# Side-chain variants of a minibinder against the abscisic acid receptor PYL11

The binder covers a surface of Arabidopsis thaliana PYL11 where a helix bearing aromatic, polar and charged side chains runs beside several loops. All structures described here are modeled complexes, and the binding outcomes are predictions drawn from them, not measurements.

Target sequence: METSQKYHTCGSTLVQTIDAPLSLVWSILRRFDNPQAYKQFVKTCNLSSGDGGEGSVREVTVVSGLPAEFSRERLDELDDESHVMMISIIGGDHRLVNYRSKTMAFVAADTEEKTVVVESYVVDVPEGNSEEETTSFADTIVGFNLKSLAKLSERVAHLKL

Starting sequence of the 68-residue helical minibinder: GKKEIQKKYKKGFRELAKKIAKKLEKDPDNEKLLILLAFIRWFIVSAAVTPPEELKKALKVLTDIYNS

The predicted pose of the binder on its target:
């Protein structure tokens, strides 16, 4: 029984406030074919299936010397009206098995000039790892990517008069 | 063999992690060190399934970043 010793799942939620309008933040975040615009560890990204809309699959390569070289990811949902993006990692050498994320963006409660981005994920805990080791790693990467998104969005917003 | 080489690099990653953890005790919000430690710990848990040449490259890159 190959899966009788199943990995437990774990997950986390990260929140990032961004001093930029929602439409600008979303215009960057929604580009499934261009994660390297803000994800600093992505070296290349090419669609292997689809046109960048729902059901598309991207092949991502990672900068050298990191614990992965390759990730294959599917866009499960892209809702431009509610600003929801769901992605599954369906392959790769990073040991993140069954990783699924949901990213949401909304206007901050009292100003249209700020955006709140909330990203949640679930992932299997690899055999031999603790939940803490897995969430610590994923939180660090997701958090760094969200900070990079914020910095880019704020730079672009500043340049737009 | 391959497994013995992977064990050697795993030890190298553990030694670097110890150095970073000690620095984090005095500077716990240091983003560079937190990111480095996260990558190192992930290599430690992945060592047995990572080719030795990739472990060698990773340890060199992470060590260079730590010393920079």
């Amino acid at each position: 029984m190959e899966t009788s010793q199943k990995y437990h799942t774990c997950g986390s939620t990260l929140v990032q406030t961004i001093d930029a309008p929602l439409s600008l933040v979303w215009s960057i975040l929604r580009r499934f074919d261009n994660p390297q615009a803000y994800k600093q560890f992505v070296k290349t990204c090419n669609l292997s299936s689809g046109d960048g809309g729902e059901g598309s699959v991207r092949e991502v390569t990672v900068v050298s010397g990191l614990p992965a070289e390759f990730s294959r990811e599917r866009l499960d949902e892209l809702d431009d009206e509610s600003h929801v993006m769901m992605i599954s990692i369906i392959g790769g050498d990073h040991r993140l098995v069954n990783y699924r994320s949901k990213t949401m963006a909304f206007v901050a409660a009292d100003t249209e000039e700020k955006t709140v981005v909330v990203e949640s994920y679930v992932v299997d805990v690899p055999e031999g790892n603790s939940e803490e080791e897995t969430t610590s790693f994923a939180d660090t990467i997701v958090g760094f990517n969200l900070k990079s998104l914020a910095k880019l969005s704020e730079r672009v917003a500043h340049l737009k008069l | 063999g391959k497994k013995e080489i992977q064990k050697k690099y795993k030890k190298g990653f553990r030694e670097l992690a110890k150095k970073i953890a000690k620095k984090l005790e005095k500077d716990p919000d240091n983003e560079k060190l937190l990111i480095l430690l996260a990558f190192i710990r992930w290599f430690i848990v992945s060592a047995a399934v990572t080719p030795p040449e990739e472990l060698k490259k990773a340890l060199k890159v992470l060590t260079d970043i730590y010393n920079s």

Each mutant is made from, and compared with, the parent sequence, meaning the best design up to that point. Target residues are identified as such, and all other residues belong to the binder.

## The face of helix 2 and its neighbors

The first mutant is W42->Y + V45->L + S46->Y. W42 hydrogen bonds to the backbone of target H94 amid target R95, L96, P126, T134 and F137. V45 meets target N129 and E133, while S46 grazes target R95. Swapping in these residues is predicted to leave an equally good binder, and the parent sequence stays. No reliable pose shows whether the swaps are individually neutral or offset one another.

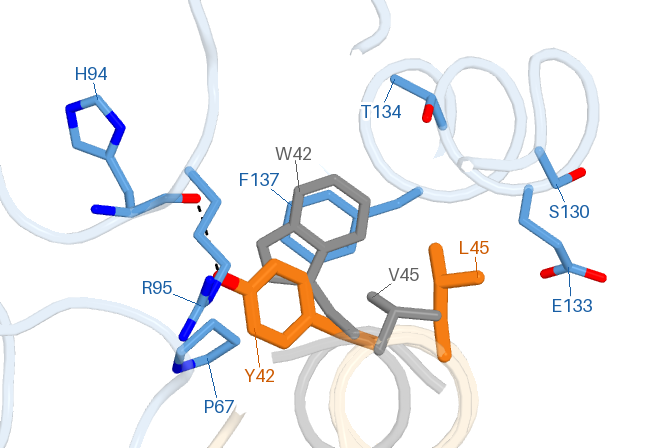
W42->Y and V45->L, with old side chains in gray, new ones in orange and target residues, including H94, R95, E133 and F137, in blue. In every panel, a dashed line is a polar contact in that particular model; some don't hold up in repeat predictions, and the text doesn't count them.

In A38->S + F43->V + V45->Q, the original residues rest on target T140, target P67, and target N129 and E133, respectively. In silico, this mutant's affinity probably declines relative to the parent sequence. Its placement is uncertain, but a loss of nonpolar surface along helix 2 is a plausible cost.

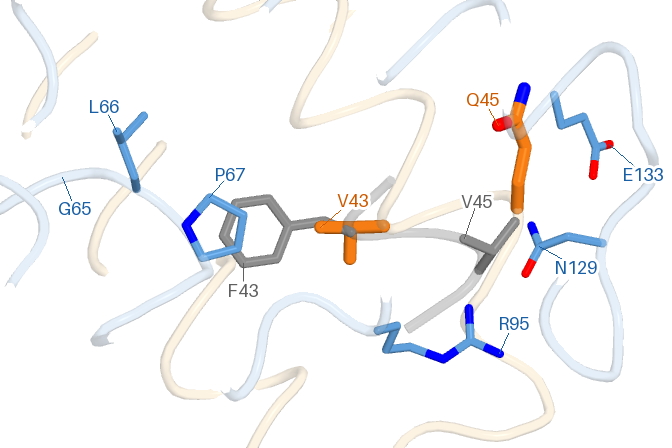
V45->Q and F43->V beside target P67, N129 and E133.

E31 only brushes target F144 and K147, F39 lies against target L66, P67, F137 and I141, and V61 in helix 3 touches target G65. Consider E31->W + F39->I + V61->T, which is expected to worsen binding. The model settles on no dependable arrangement. Isoleucine and threonine are β-branched and may suit these helical sites poorly, although no swap can be singled out.

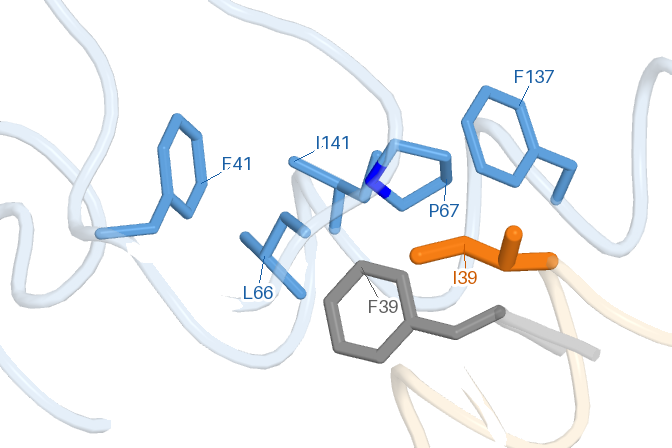
F39->I among target F41, L66, P67, F137 and I141.

Here A38->G + F43->Y is examined, altering the side chains that meet target T140 and P67. Predicted binding is diminished, and the new contacts cannot be assigned. Glycine removes the methyl group facing target T140 and generally destabilizes helices, which could outweigh whatever the tyrosine does.

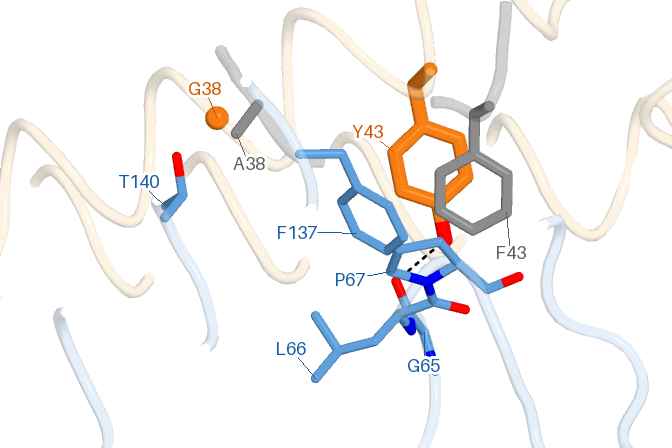
F43->Y and A38->G near target L66, P67 and T140.

V45->S + V49->D replaces one valine lying against target N129 and E133 and another, in a binder loop, that scarcely reaches target R95. Swapping in this polar pair is predicted to make a weaker binder. Without a trustworthy pose, lost packing at position 45 is only a tentative explanation.

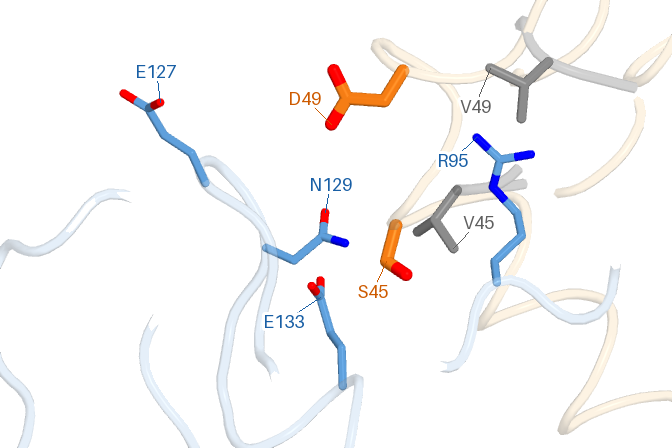
V45->S and V49->D with target R95, E127, N129 and E133.

## The aromatic residues of helix 2 and position 54 in helix 3

W42->Y + E54->Y changes the tryptophan bonded to target H94 and a glutamate with no persistent target contact. The mutant's computed affinity falls below that of the parent sequence, still the starting design. The geometry is unresolved, so a poorer fit of the smaller ring at 42 cannot be separated from an effect at 54.

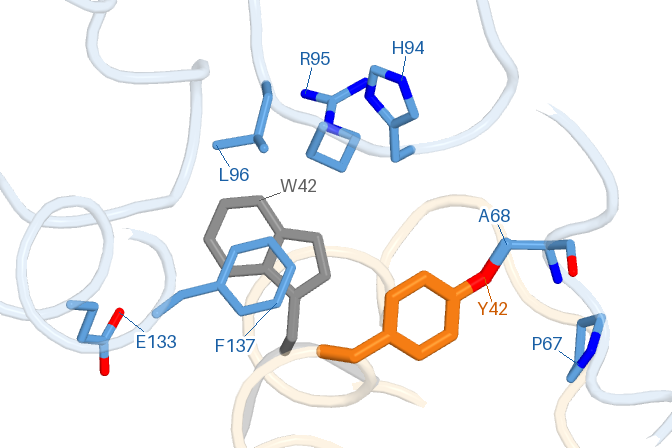
W42->Y surrounded by target P67, H94, R95, L96 and F137.

F43 rests on target P67, whereas E54 has no steady partner. Consider F43->Y + E54->K, which greatly improves modeled binding and becomes the parent sequence. Y43 contacts target L66 and P67 and hydrogen bonds to the backbone of target L66, while K54 forms a salt bridge with target D93. S46 and V49 take over from W42 in packing against target R95. The hydroxyl plausibly anchors the ring to the loop, and the charge reversal suits an acidic neighbor, but their shares of the gain are unknown.

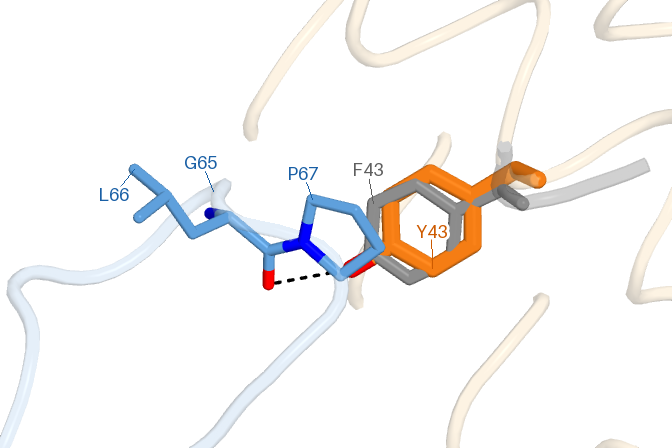
F43->Y against target G65, L66 and P67.

## The hydrophobic center

Here A38->Y + F39->M + S46->Y is examined. In the new parent sequence, A38 touches target T140, F39 contacts target F41, L66, P67 and I141, and S46 hydrogen bonds to target R95. Predicted binding is probably diminished. The binder shifts, with Y38 reaching target F41, I141 and F144, M39 lying on target F41, G65 and L66, and Y46 bonding to target D93. K10 and R14 gain salt bridges to target E133, but W42 loses its bond to target H94 and E31 its bridge to target K151. The added bulk may thus cost more than it supplies.

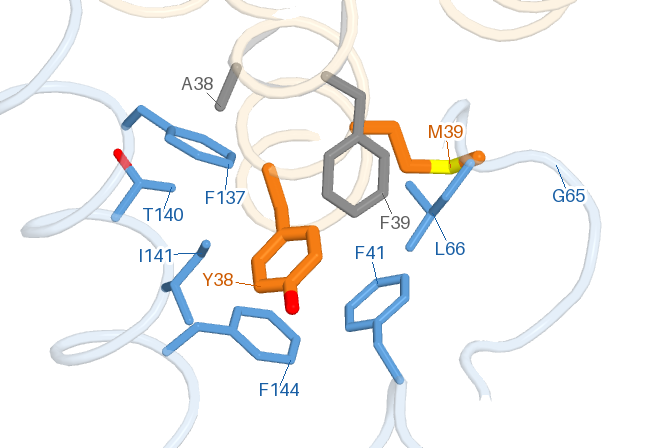
F39->M and A38->Y near target F41, L66, T140 and F144.

F39->W + W42->E + L62->R alters two central aromatic residues, both touching target P67, and a helix 3 leucine that meets target G65. Swapping in all three is expected to leave a far weaker binder. No credible pose emerges. A carboxylate near target L96 and F137 would be costly to bury, and the other swaps may crowd the adjacent loop.

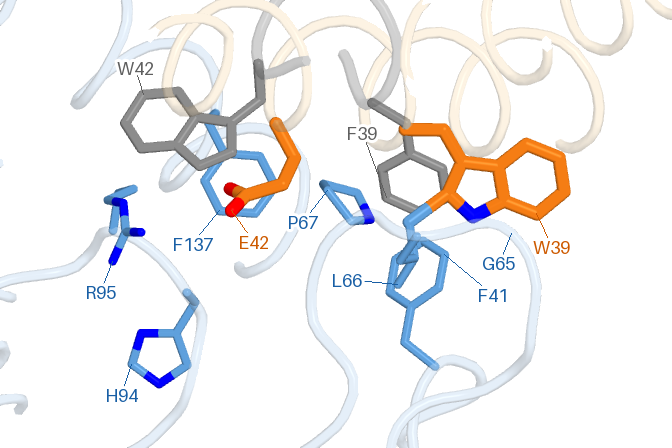
W42->E and F39->W with target F41, L66, P67, H94 and F137.

I35->L + A38->W + V45->R spans helix 2, from the contact of I35 with target F41 and F144, past target T140, to that of V45 with target N129 and E133. In silico, affinity drops sharply relative to the parent sequence. The complex is poorly defined, though tryptophan and arginine may simply be too large for sites holding alanine and valine.

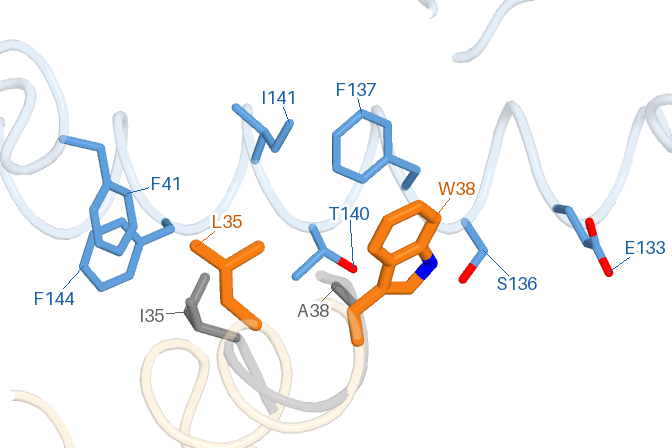
I35->L and A38->W beside target F41, T140, I141 and F144.

## Contacts with the target loops and the adjoining helix

W42 and Y43 hydrogen bond to the backbones of target H94 and L66, respectively, and K54 pairs with target D93. Consider W42->Y + Y43->F + K54->S, which is predicted to worsen binding severely. Although the mutant cannot be placed with confidence, it lacks the indole NH, the position 43 hydroxyl and the positive charge, suggesting that these polar links matter collectively.

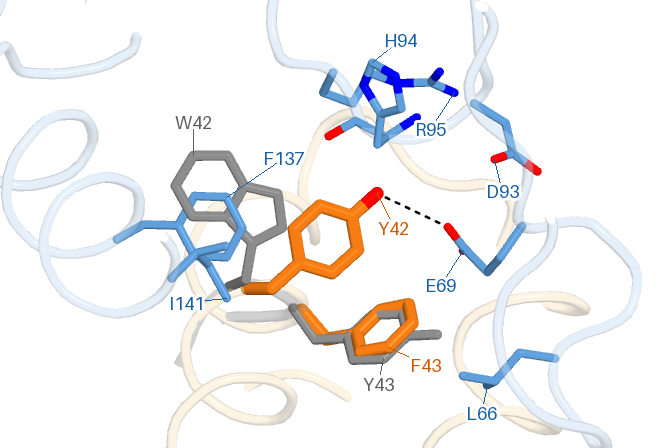
W42->Y and Y43->F, with the old binder laid onto the new pose, near target L66, D93, H94 and F137.

Here I20->V + W42->Y is examined. I20 in helix 1 makes no lasting target contact, whereas W42 sits among target P67, H94, L96, P126, T134 and F137. Modeled binding is diminished. Y42 keeps target P67 and F137 and bonds to target R95, but gives up the other tryptophan contacts, and S46 loses its own bond to target R95. Incomplete filling of the site in this pose is the likely cause, though I20->V may contribute.

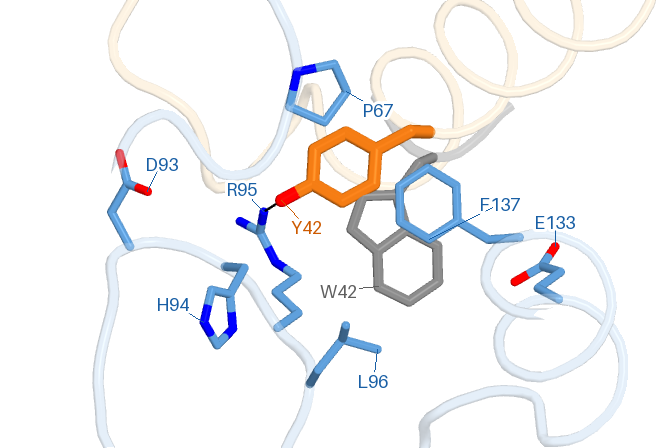
W42->Y among target P67, H94, R95, L96 and F137.

F39->Q + W42->Y + S46->N combines that tyrosine with changes to the phenylalanine on target F41, L66, P67 and I141 and the serine bonded to target R95. Swapping in this set is predicted to give a stronger binder, which becomes the parent sequence. The pose moves, leaving Q39 on target L66, N46 on target P67, and Y42 against target L66, P67, A68, H94 and F137. Salt bridges join K10 and R14 to target E133, and D29 to target K147. These may compensate for lost contacts, including the bond from Y43 to target L66, so the value of Y42 appears to depend on its surroundings.

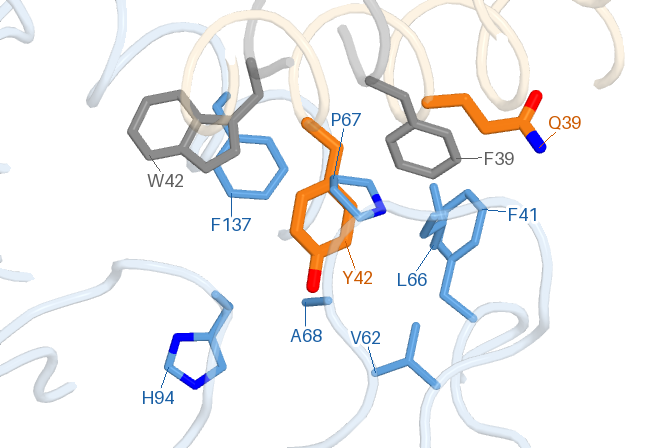
W42->Y and F39->Q with target L66, P67, A68, H94 and F137.

R14->K + Y42->W + N46->S changes the arginine paired with target E133, the tyrosine lying between target P67, H94 and F137, and the asparagine on target P67. In silico, affinity improves greatly over the parent sequence, and all three swaps are carried forward. W42 retains the tyrosine's partners, adds target F41, V62 and I141, and hydrogen bonds to the backbone of target H94. K14 keeps the salt bridge and also packs against target E133, while S46 stays on target P67. The larger indole seems to fill this site better, although that swap is not tested alone.

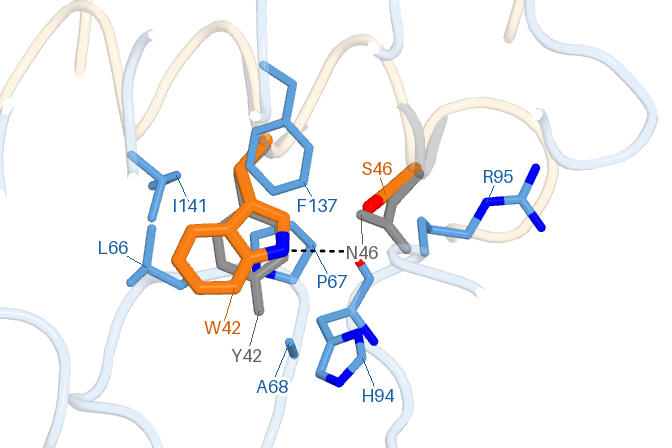
Y42->W and N46->S near target P67, H94, R95, F137 and I141.

R41 lies along target S136 and F137 and hydrogen bonds to target T140. Y43 covers target L66 and P67, now bonding to the backbone of target G65, and V49 touches target R95. Consider R41->G + Y43->S + V49->Q, which is expected to weaken binding greatly and is not retained. G41 and S43 hardly reach the target, and W42 loses target F41. New hydrogen bonds from Q49 to target R95 and from Q39 to target G65 apparently cannot replace the packing of two large side chains, and glycine may also loosen the helix.

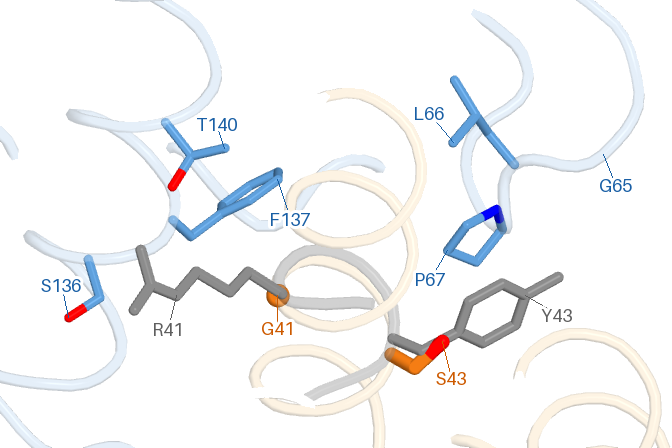
R41->G and Y43->S beside target G65, L66, P67, S136, F137 and T140.

## The whole interface

The best design differs from the start by R14->K + F39->Q + F43->Y + E54->K and is predicted to bind far more strongly.

Final sequence: GKKEIQKKYKKGFKELAKKIAKKLEKDPDNEKLLILLAQIRWYIVSAAVTPPEKLKKALKVLTDIYNS

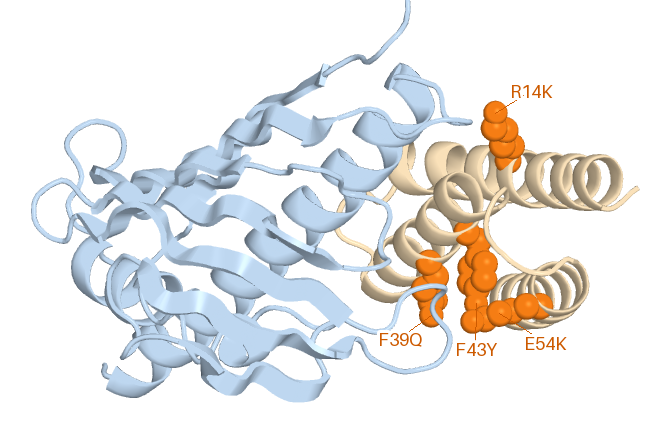
The final complex, with the target in pale blue, the binder in pale orange and side chains that differ from the start as orange spheres.

The predictions favor an interface carried by helix 2. Position 42 is best served by tryptophan, which fills the space between the target's loops and helix and bonds to the backbone of target H94. Tyrosine at 43 likewise combines ring packing with a backbone hydrogen bond. Modest nonpolar side chains at 35, 38, 45 and 49, serine at 46 and arginine at 41 complete this face. Position 39 need not be aromatic, since the best design has glutamine there.

At the rim, the models favor complementary charges, with K10 and K14 facing target E133, and D29 and E31 facing target K147 and K151. K54 is retained, but its bridge to target D93 is absent from the final pose. The features to avoid, inferred from combined swaps, are glycine in helix 2, bulky rings at 38, an acid at 42, small residues at 43 and polar or charged side chains at 45.